The nanobody in this run covers a patch of DivK, a bacterial cell cycle response regulator, made up of the C-terminal helix, the strand beside it, and a neighbouring loop and helix. Every structure and outcome here is a computational prediction, and none comes from an assay.

Target sequence: MAKILIIEDNITNMKLASFLLERYGHTVLQAMEAETGQQLAQKEKPDLILMDIQLPDRDGLTLTRMLKSDPATTSIKIIALTAFVMKGDEEKIRAAGCDGYIAKPFHHQEFMAVIEAALT

Starting nanobody: QVQLQESGGGLVQAGGSLRLSCAAAGRGFIIKIRGWFRQAPGKEREFVGTMVIATGRIYYADSVKGRFIISRDNAKNTVYLQMNSLKPEDTAVYYCAALVRFVGESSLHWYWGQGTQVTVSS

Here is the predicted structure of the unmutated complex.
Amino acid sequence: MAKILIIEDNITNMKLASFLLERYGHTVLQAMEAETGQQLAQKEKPDLILMDIQLPDRDGLTLTRMLKSDPATTSIKIIALTAFVMKGDEEKIRAAGCDGYIAKPFHHQEFMAVIEAALT
Amino acid sequence: QVQLQESGGGLVQAGGSLRLSCAAAGRGFIIKIRGWFRQAPGKEREFVGTMVIATGRIYYADSVKGRFIISRDNAKNTVYLQMNSLKPEDTAVYYCAALVRFVGESSLHWYWGQGTQVTVSS
């Protein structure tokens, strides 16, 4: 199927997302910090990144802008994971270059539908 | 511009059925997901079900699985939600939704219809 990098510092969220993606036959790479995530994106060239917006070492939107501005990683699809989608939040996510978003807490079936849509 | 138009809402007795329709119109985009969400008074908008267009795979919320059926008519660019065995808990405004990608762009955007009221009386 696809190689998917999850950049998420919450272990429970990481385990849930990994379980769902692996259940559907995807290969999952995990990063608990933005710096590790950036290195894996550059080395492994995943098909898609799930990007937690709030990370311990760097704002996830800042990392998104970096990856999208670098020719080596600009083609990687990036789906934001966000706790809220309030007025203005969607605009910030899109402006950073994200290819979509999934609100947390996410419904398992909605999560998989968006991932499948993003990969096709 | 993405245009979504719902129809088919109304009042129905518990145990009854309704069929909602959602026609899509506009140019310059590719629809990746068609689906349905709902919102009851005082609650957040809730996922009901979606069809991933490229694969035809349909995802349903557990609360509606087995009772609701999503289908499509490509000739009319229309998606349906057949709602069977309706319960008072299904009372909500039902929104059709589309996740689209505009031609020449990579990002996905959600668009919503105006909503149609479904009321299930006991």

Numbering runs sequentially along each chain, without an antibody scheme. At the start, the binder's CDR1, CDR2 and framework lie along the target's last helix, from Gln109 to the terminal Thr120. CDR3 reaches across to the target's Arg94, Asp99 and Tyr101. Each variant is built on the incumbent, the best design so far, and every mutation is in the binder.

Predicted effect on affinity, isoleucine 30 to arginine with lysine 32 to arginine: detrimental. Position 30 in CDR1 has no stable contact with either side chain. Lys32 rests against the target's Ala117 and hydrogen-bonds to the backbone of Thr120, whereas Arg32 gives up that packing for further hydrogen bonds to these residues. Such bonds at an exposed helix end may be worth little, but the two mutations cannot be judged separately. Both are dropped.

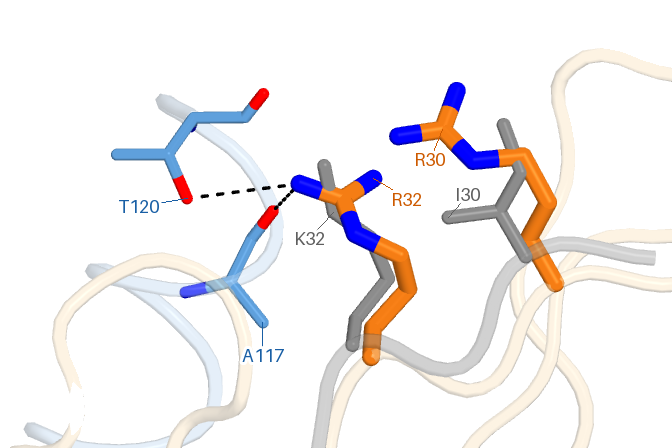
Isoleucine 30 to arginine and lysine 32 to arginine by target Ala117 and Thr120, with old side chains gray, new ones orange and target residues blue. Here and below, any dashes link polar atoms that lie close in one sampled model; the text follows the consensus of the predictions, so the two can differ.

Serine 106 to arginine, set against the incumbent, is predicted to outperform it. In CDR3, Ser106 hydrogen-bonds to the target's Asp99. Arginine forms a salt bridge with that aspartate and also reaches the backbone of target Thr74. Its length and charge seem to outweigh the cost of approaching the target's positive Lys68. Arg106 is carried forward.

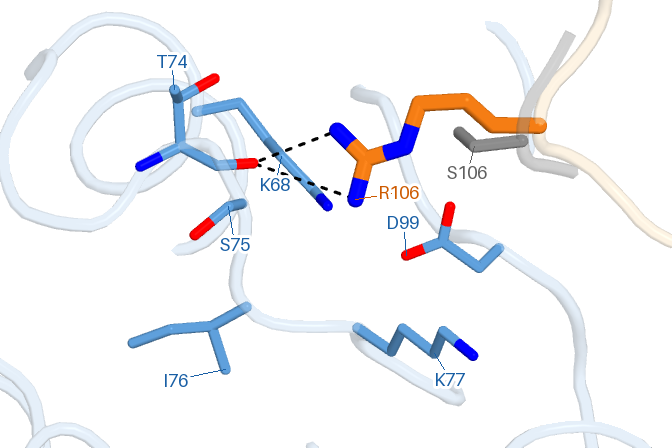
Serine 106 to arginine, with target Lys68, Thr74 and Asp99.

Threonine 55 to asparagine with arginine 57 to glutamate leaves the nanobody a far weaker binder in the prediction. Both original CDR2 residues hold the target's Glu116, Thr55 by a hydrogen bond and Arg57 by a salt bridge. The variant cannot be placed reliably on the target, so its contacts are unknown. Repulsion between Glu57 and target Glu116 is a plausible cause, though Asn55 may contribute. The incumbent stays.

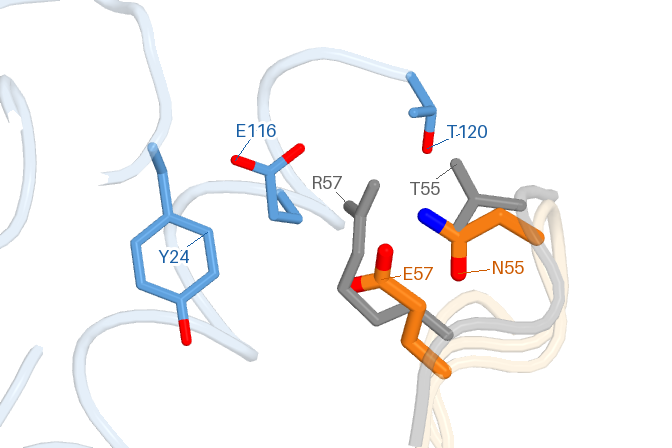
Threonine 55 to asparagine and arginine 57 to glutamate, with target Tyr24, Glu116 and Thr120.

Modelled effect on affinity, arginine 57 to tyrosine: strongly detrimental. Again no dependable binding geometry emerges. Tyrosine cannot form the salt bridge to target Glu116, and its rigid ring may fit poorly where a flexible chain lay, but this variant does not distinguish charge from shape. Arg57 remains.

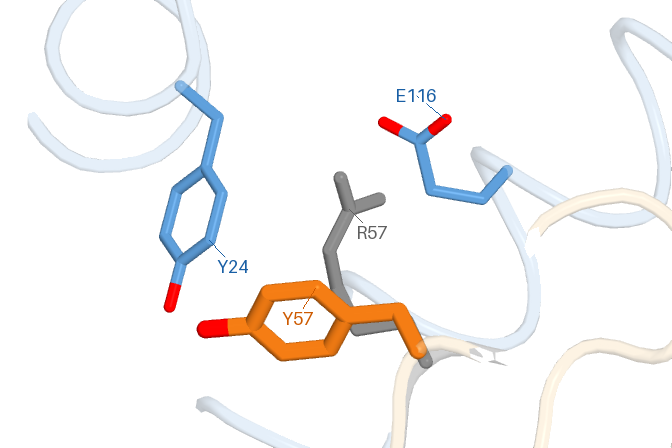
Arginine 57 to tyrosine, with target Tyr24 and Glu116.

Serine 107 to alanine is computed to roughly match the incumbent. Both small side chains sit against the target's Asp99, which suggests that the serine hydroxyl adds little. Ser107 stays in place.

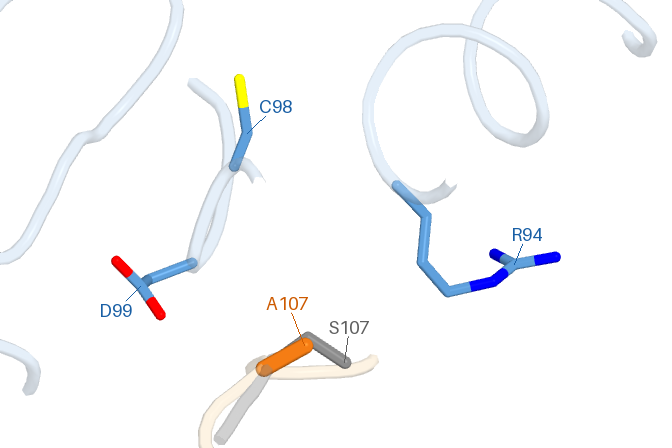
Serine 107 to alanine, with target Arg94, Cys98 and Asp99.

Leucine 108 to methionine leaves the nanobody a stronger predicted binder. Either residue makes a main-chain hydrogen bond with the target's Asp99 and touches Ala118. Methionine also reaches target Ala117, so its longer, flexible chain probably covers the nonpolar side of the helix more fully. Met108 joins the incumbent.

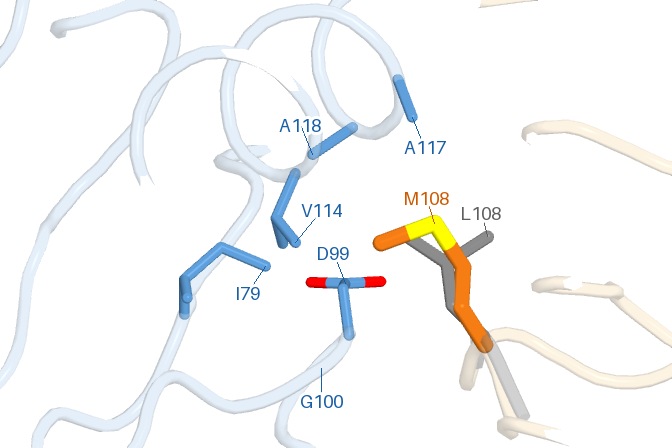
Leucine 108 to methionine, with target Asp99, Ala117 and Ala118.

Expected effect on affinity, arginine 106 to lysine with serine 107 to asparagine: strongly detrimental. Lys106 loses arginine's bonds to the target's Thr74 and Asp99 while staying near the like charge of Lys68. Asn107 meets target Arg94 and hydrogen-bonds to the backbone of Cys98, both of which serine only grazes. Lysine may be keeping the repulsion without the compensation that a guanidinium group offers, although neither mutation is tested alone. Neither is kept.

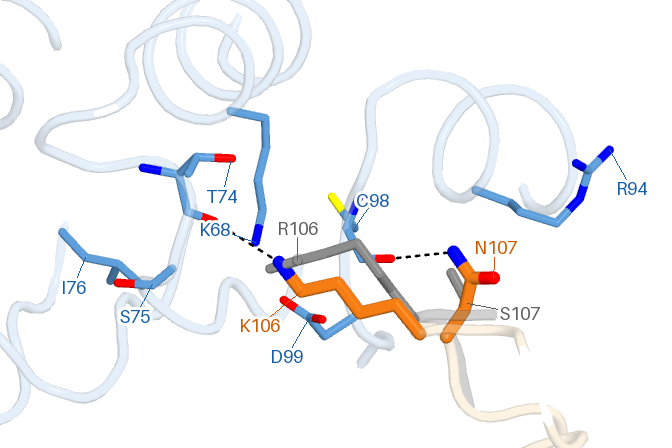
Arginine 106 to lysine and serine 107 to asparagine, with target Lys68, Thr74, Arg94, Cys98 and Asp99.

Valine 103 to aspartate with serine 107 to leucine outperforms the incumbent in the model. Position 103 makes no lasting contact before or after. Leu107 settles against the target's Arg94, Cys98 and Gly100, where a nonpolar group can cover backbone and the arginine's hydrocarbon stem. Nearby, the binder's Arg106 trades its Asp99 salt bridge for another hydrogen bond to Thr74 and contact with Gly97, and the binder's His109 stops packing against Arg94. Leucine's fit is a plausible source of the gain, but an indirect effect of Asp103 cannot be excluded. Both are carried forward.

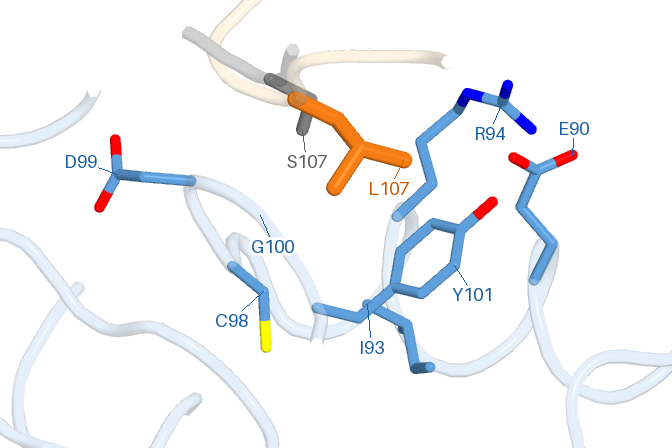
Serine 107 to leucine, with target Arg94, Cys98 and Gly100.

Isoleucine 30 to threonine with histidine 109 to alanine leaves the nanobody a stronger binder, as computed. Position 30 still has no steady partner. In the incumbent, His109 hydrogen-bonds to the target's Glu90 and Arg94, while alanine merely brushes these residues and Tyr101. The contacts do not explain the gain, and neither mutation can claim it alone. Both enter the incumbent.

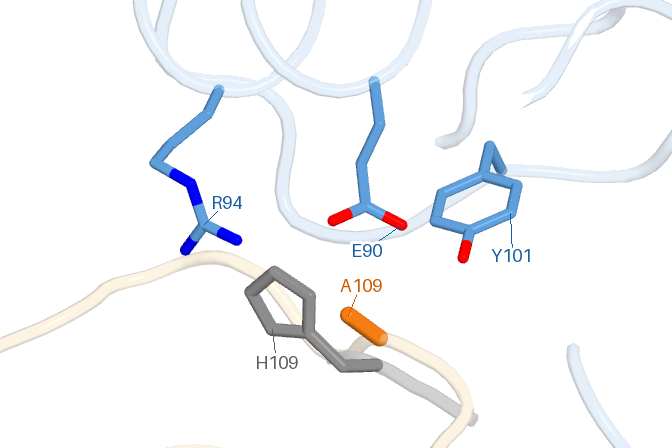
Histidine 109 to alanine, with target Glu90, Arg94 and Tyr101.

Predicted effect on affinity, isoleucine 33 to valine with leucine 107 to valine: detrimental. Ile33 in CDR1 spans the target's Ala113, Val114 and Ala117, but valine reaches only Ala113. Val107 keeps target Arg94 and touches Asp99, while losing Cys98 and Gly100. Each mutation removes a carbon from a nonpolar contact, so looser packing at either site or both probably accounts for the decline. Ile33 and Leu107 stay.

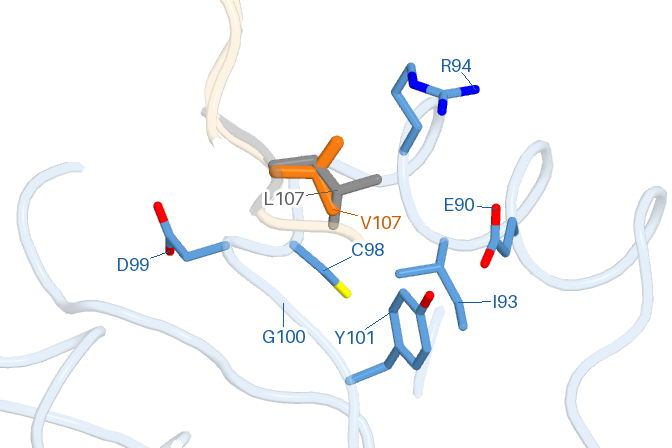
Leucine 107 to valine, with target Arg94, Cys98, Asp99 and Gly100.

Leucine 107 to arginine is expected to underperform the incumbent by a wide margin. The new side chain leaves the target's Cys98 and Gly100, touches Asp99, and brings a positive charge up to Arg94. The binder's Glu105 loses its salt bridge to that arginine. The binder's Arg106 shifts as well, giving up a Thr74 hydrogen bond and its Gly97 contact for bonds to Asp99 and the Ser75 backbone. Repulsion and lost packing probably unsettle the loop together, and the mutation is discarded.

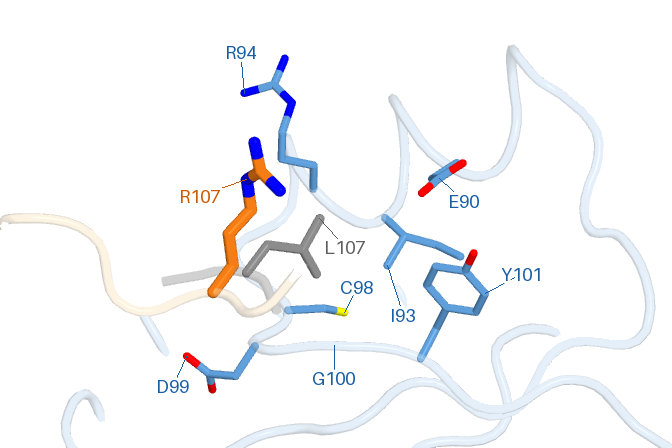
Leucine 107 to arginine, with target Arg94, Cys98, Asp99 and Gly100.

Tyrosine 59 to glycine leaves the nanobody an about equally good binder by prediction. Tyr59 in CDR2 lies across the target's Tyr24, Gln109, Met112 and Ala113 and hydrogen-bonds to Glu116. Glycine retains only a faint touch on Gln109. The contacts give no account of why so large a loss is tolerated. With no gain from the change, the incumbent keeps Tyr59.

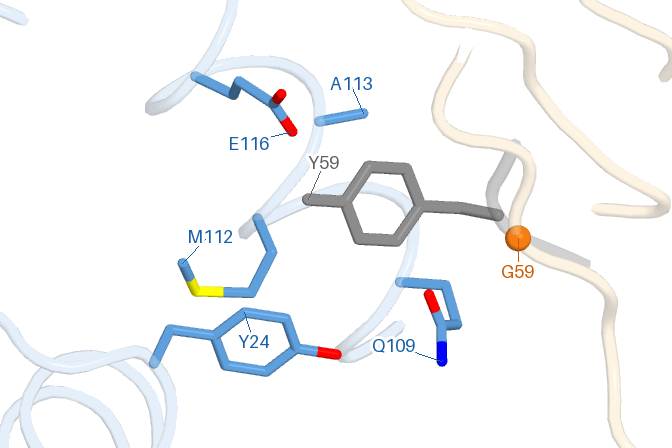
Tyrosine 59 to glycine, with target Tyr24, Gln109, Met112, Ala113 and Glu116.

Modelled effect on affinity, glutamate 105 to alanine: essentially none. The salt bridge to the target's Arg94 disappears, and alanine finds no regular partner. Surface ion pairs compete with water and often net little, which may be the case here. Loss of this bridge is therefore unlikely to explain the Arg107 result by itself. Glu105 is retained.

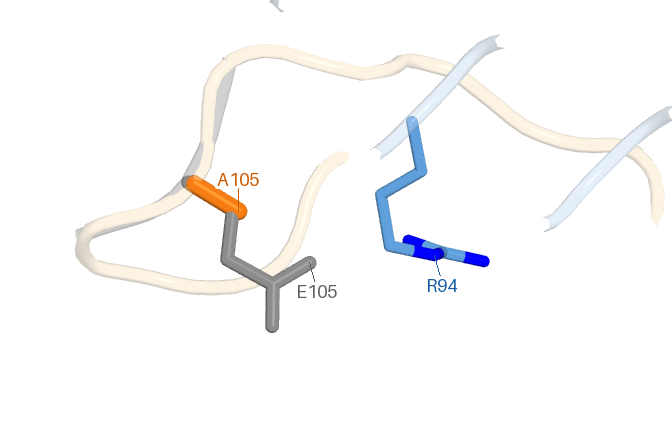
Glutamate 105 to alanine, with target Arg94.

Arginine 57 to asparagine roughly matches the incumbent in predicted binding. Asn57 stays against the target's Glu116 and replaces the salt bridge with a hydrogen bond, while the binder's Tyr59 gains packing on the same glutamate. Positive charge thus appears dispensable. Taken with the glutamate and tyrosine variants, this suggests that the site suits a flexible or compact hydrogen-bond donor. Arg57 stays.

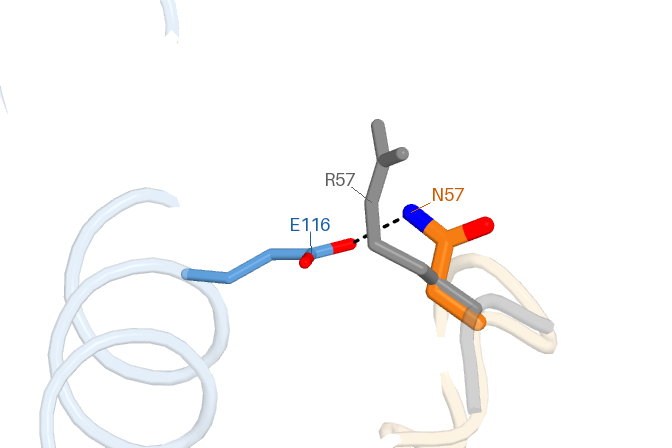
Arginine 57 to asparagine, with target Glu116.

Tryptophan 110 to valine leaves the nanobody a far weaker predicted binder. Trp110 lies against the target's Tyr101 and hydrogen-bonds to it through its own backbone. Valine keeps neither interaction, and a new contact between the binder's Arg57 and target Tyr24 does not compensate. The large ring probably both buries surface and holds CDR3 against the target's strand. Trp110 is kept.

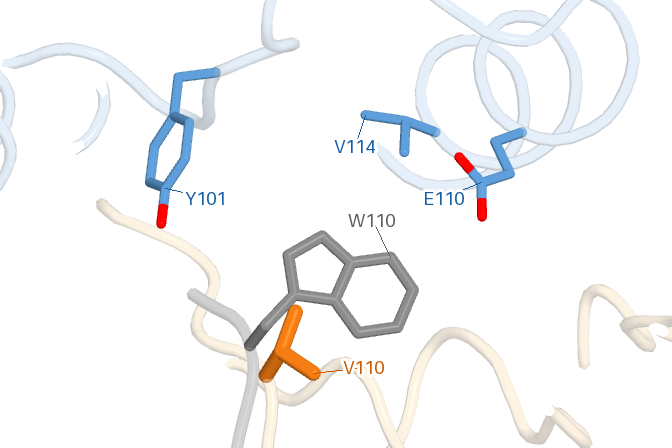
Tryptophan 110 to valine, with target Tyr101, Glu110 and Val114.

The best design overall carries Thr30, Asp103, Arg106, Leu107, Met108 and Ala109. It is predicted to bind far better than the starting nanobody, and its interface is modelled with confidence.

Final sequence: QVQLQESGGGLVQAGGSLRLSCAAAGRGFTIKIRGWFRQAPGKEREFVGTMVIATGRIYYADSVKGRFIISRDNAKNTVYLQMNSLKPEDTAVYYCAALVRFDGERLMAWYWGQGTQVTVSS

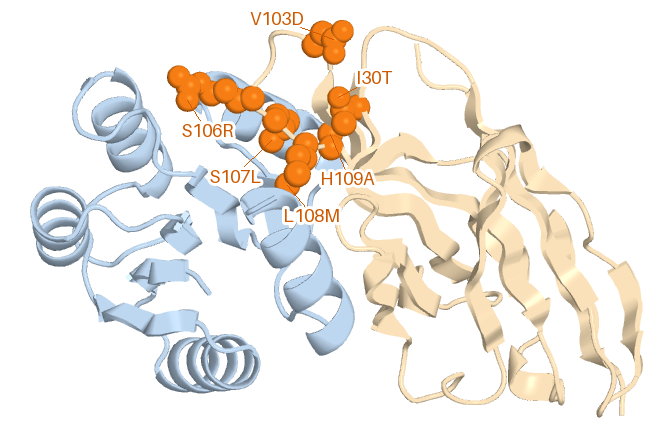
The final complex, with the target pale blue, the binder pale orange and side chains that differ from the start as orange spheres.

Against this target, the predictions favor a CDR3 fitted closely to the strand and its adjoining loop. That means arginine at 106 to reach target Thr74, methionine at 108 against Ala117 and Ala118 with its backbone bonded to Asp99, and tryptophan at 110 on Tyr101. Leucine at 107, beside target Arg94, Cys98 and Gly100, and alanine at 109 are also favored, though each arrives with a second mutation.

Along the target's last helix, the predictions favor arginine or asparagine at binder position 57 facing Glu116 and, less certainly, isoleucine at 33 over Ala113, Val114 and Ala117. The binder's framework Phe37 and Phe47 also touch this helix but are untested. The side chains of binder Tyr59 and Glu105 each appear dispensable despite their contacts.

The clearest changes to avoid are tyrosine at 57, a positive charge at 107 and a small side chain such as valine at 110. Paired mutations also count against glutamate at 57, lysine at 106 and shortening the nonpolar residues at 33 and 107. Extra hydrogen bonds alone are no assurance of better predicted binding.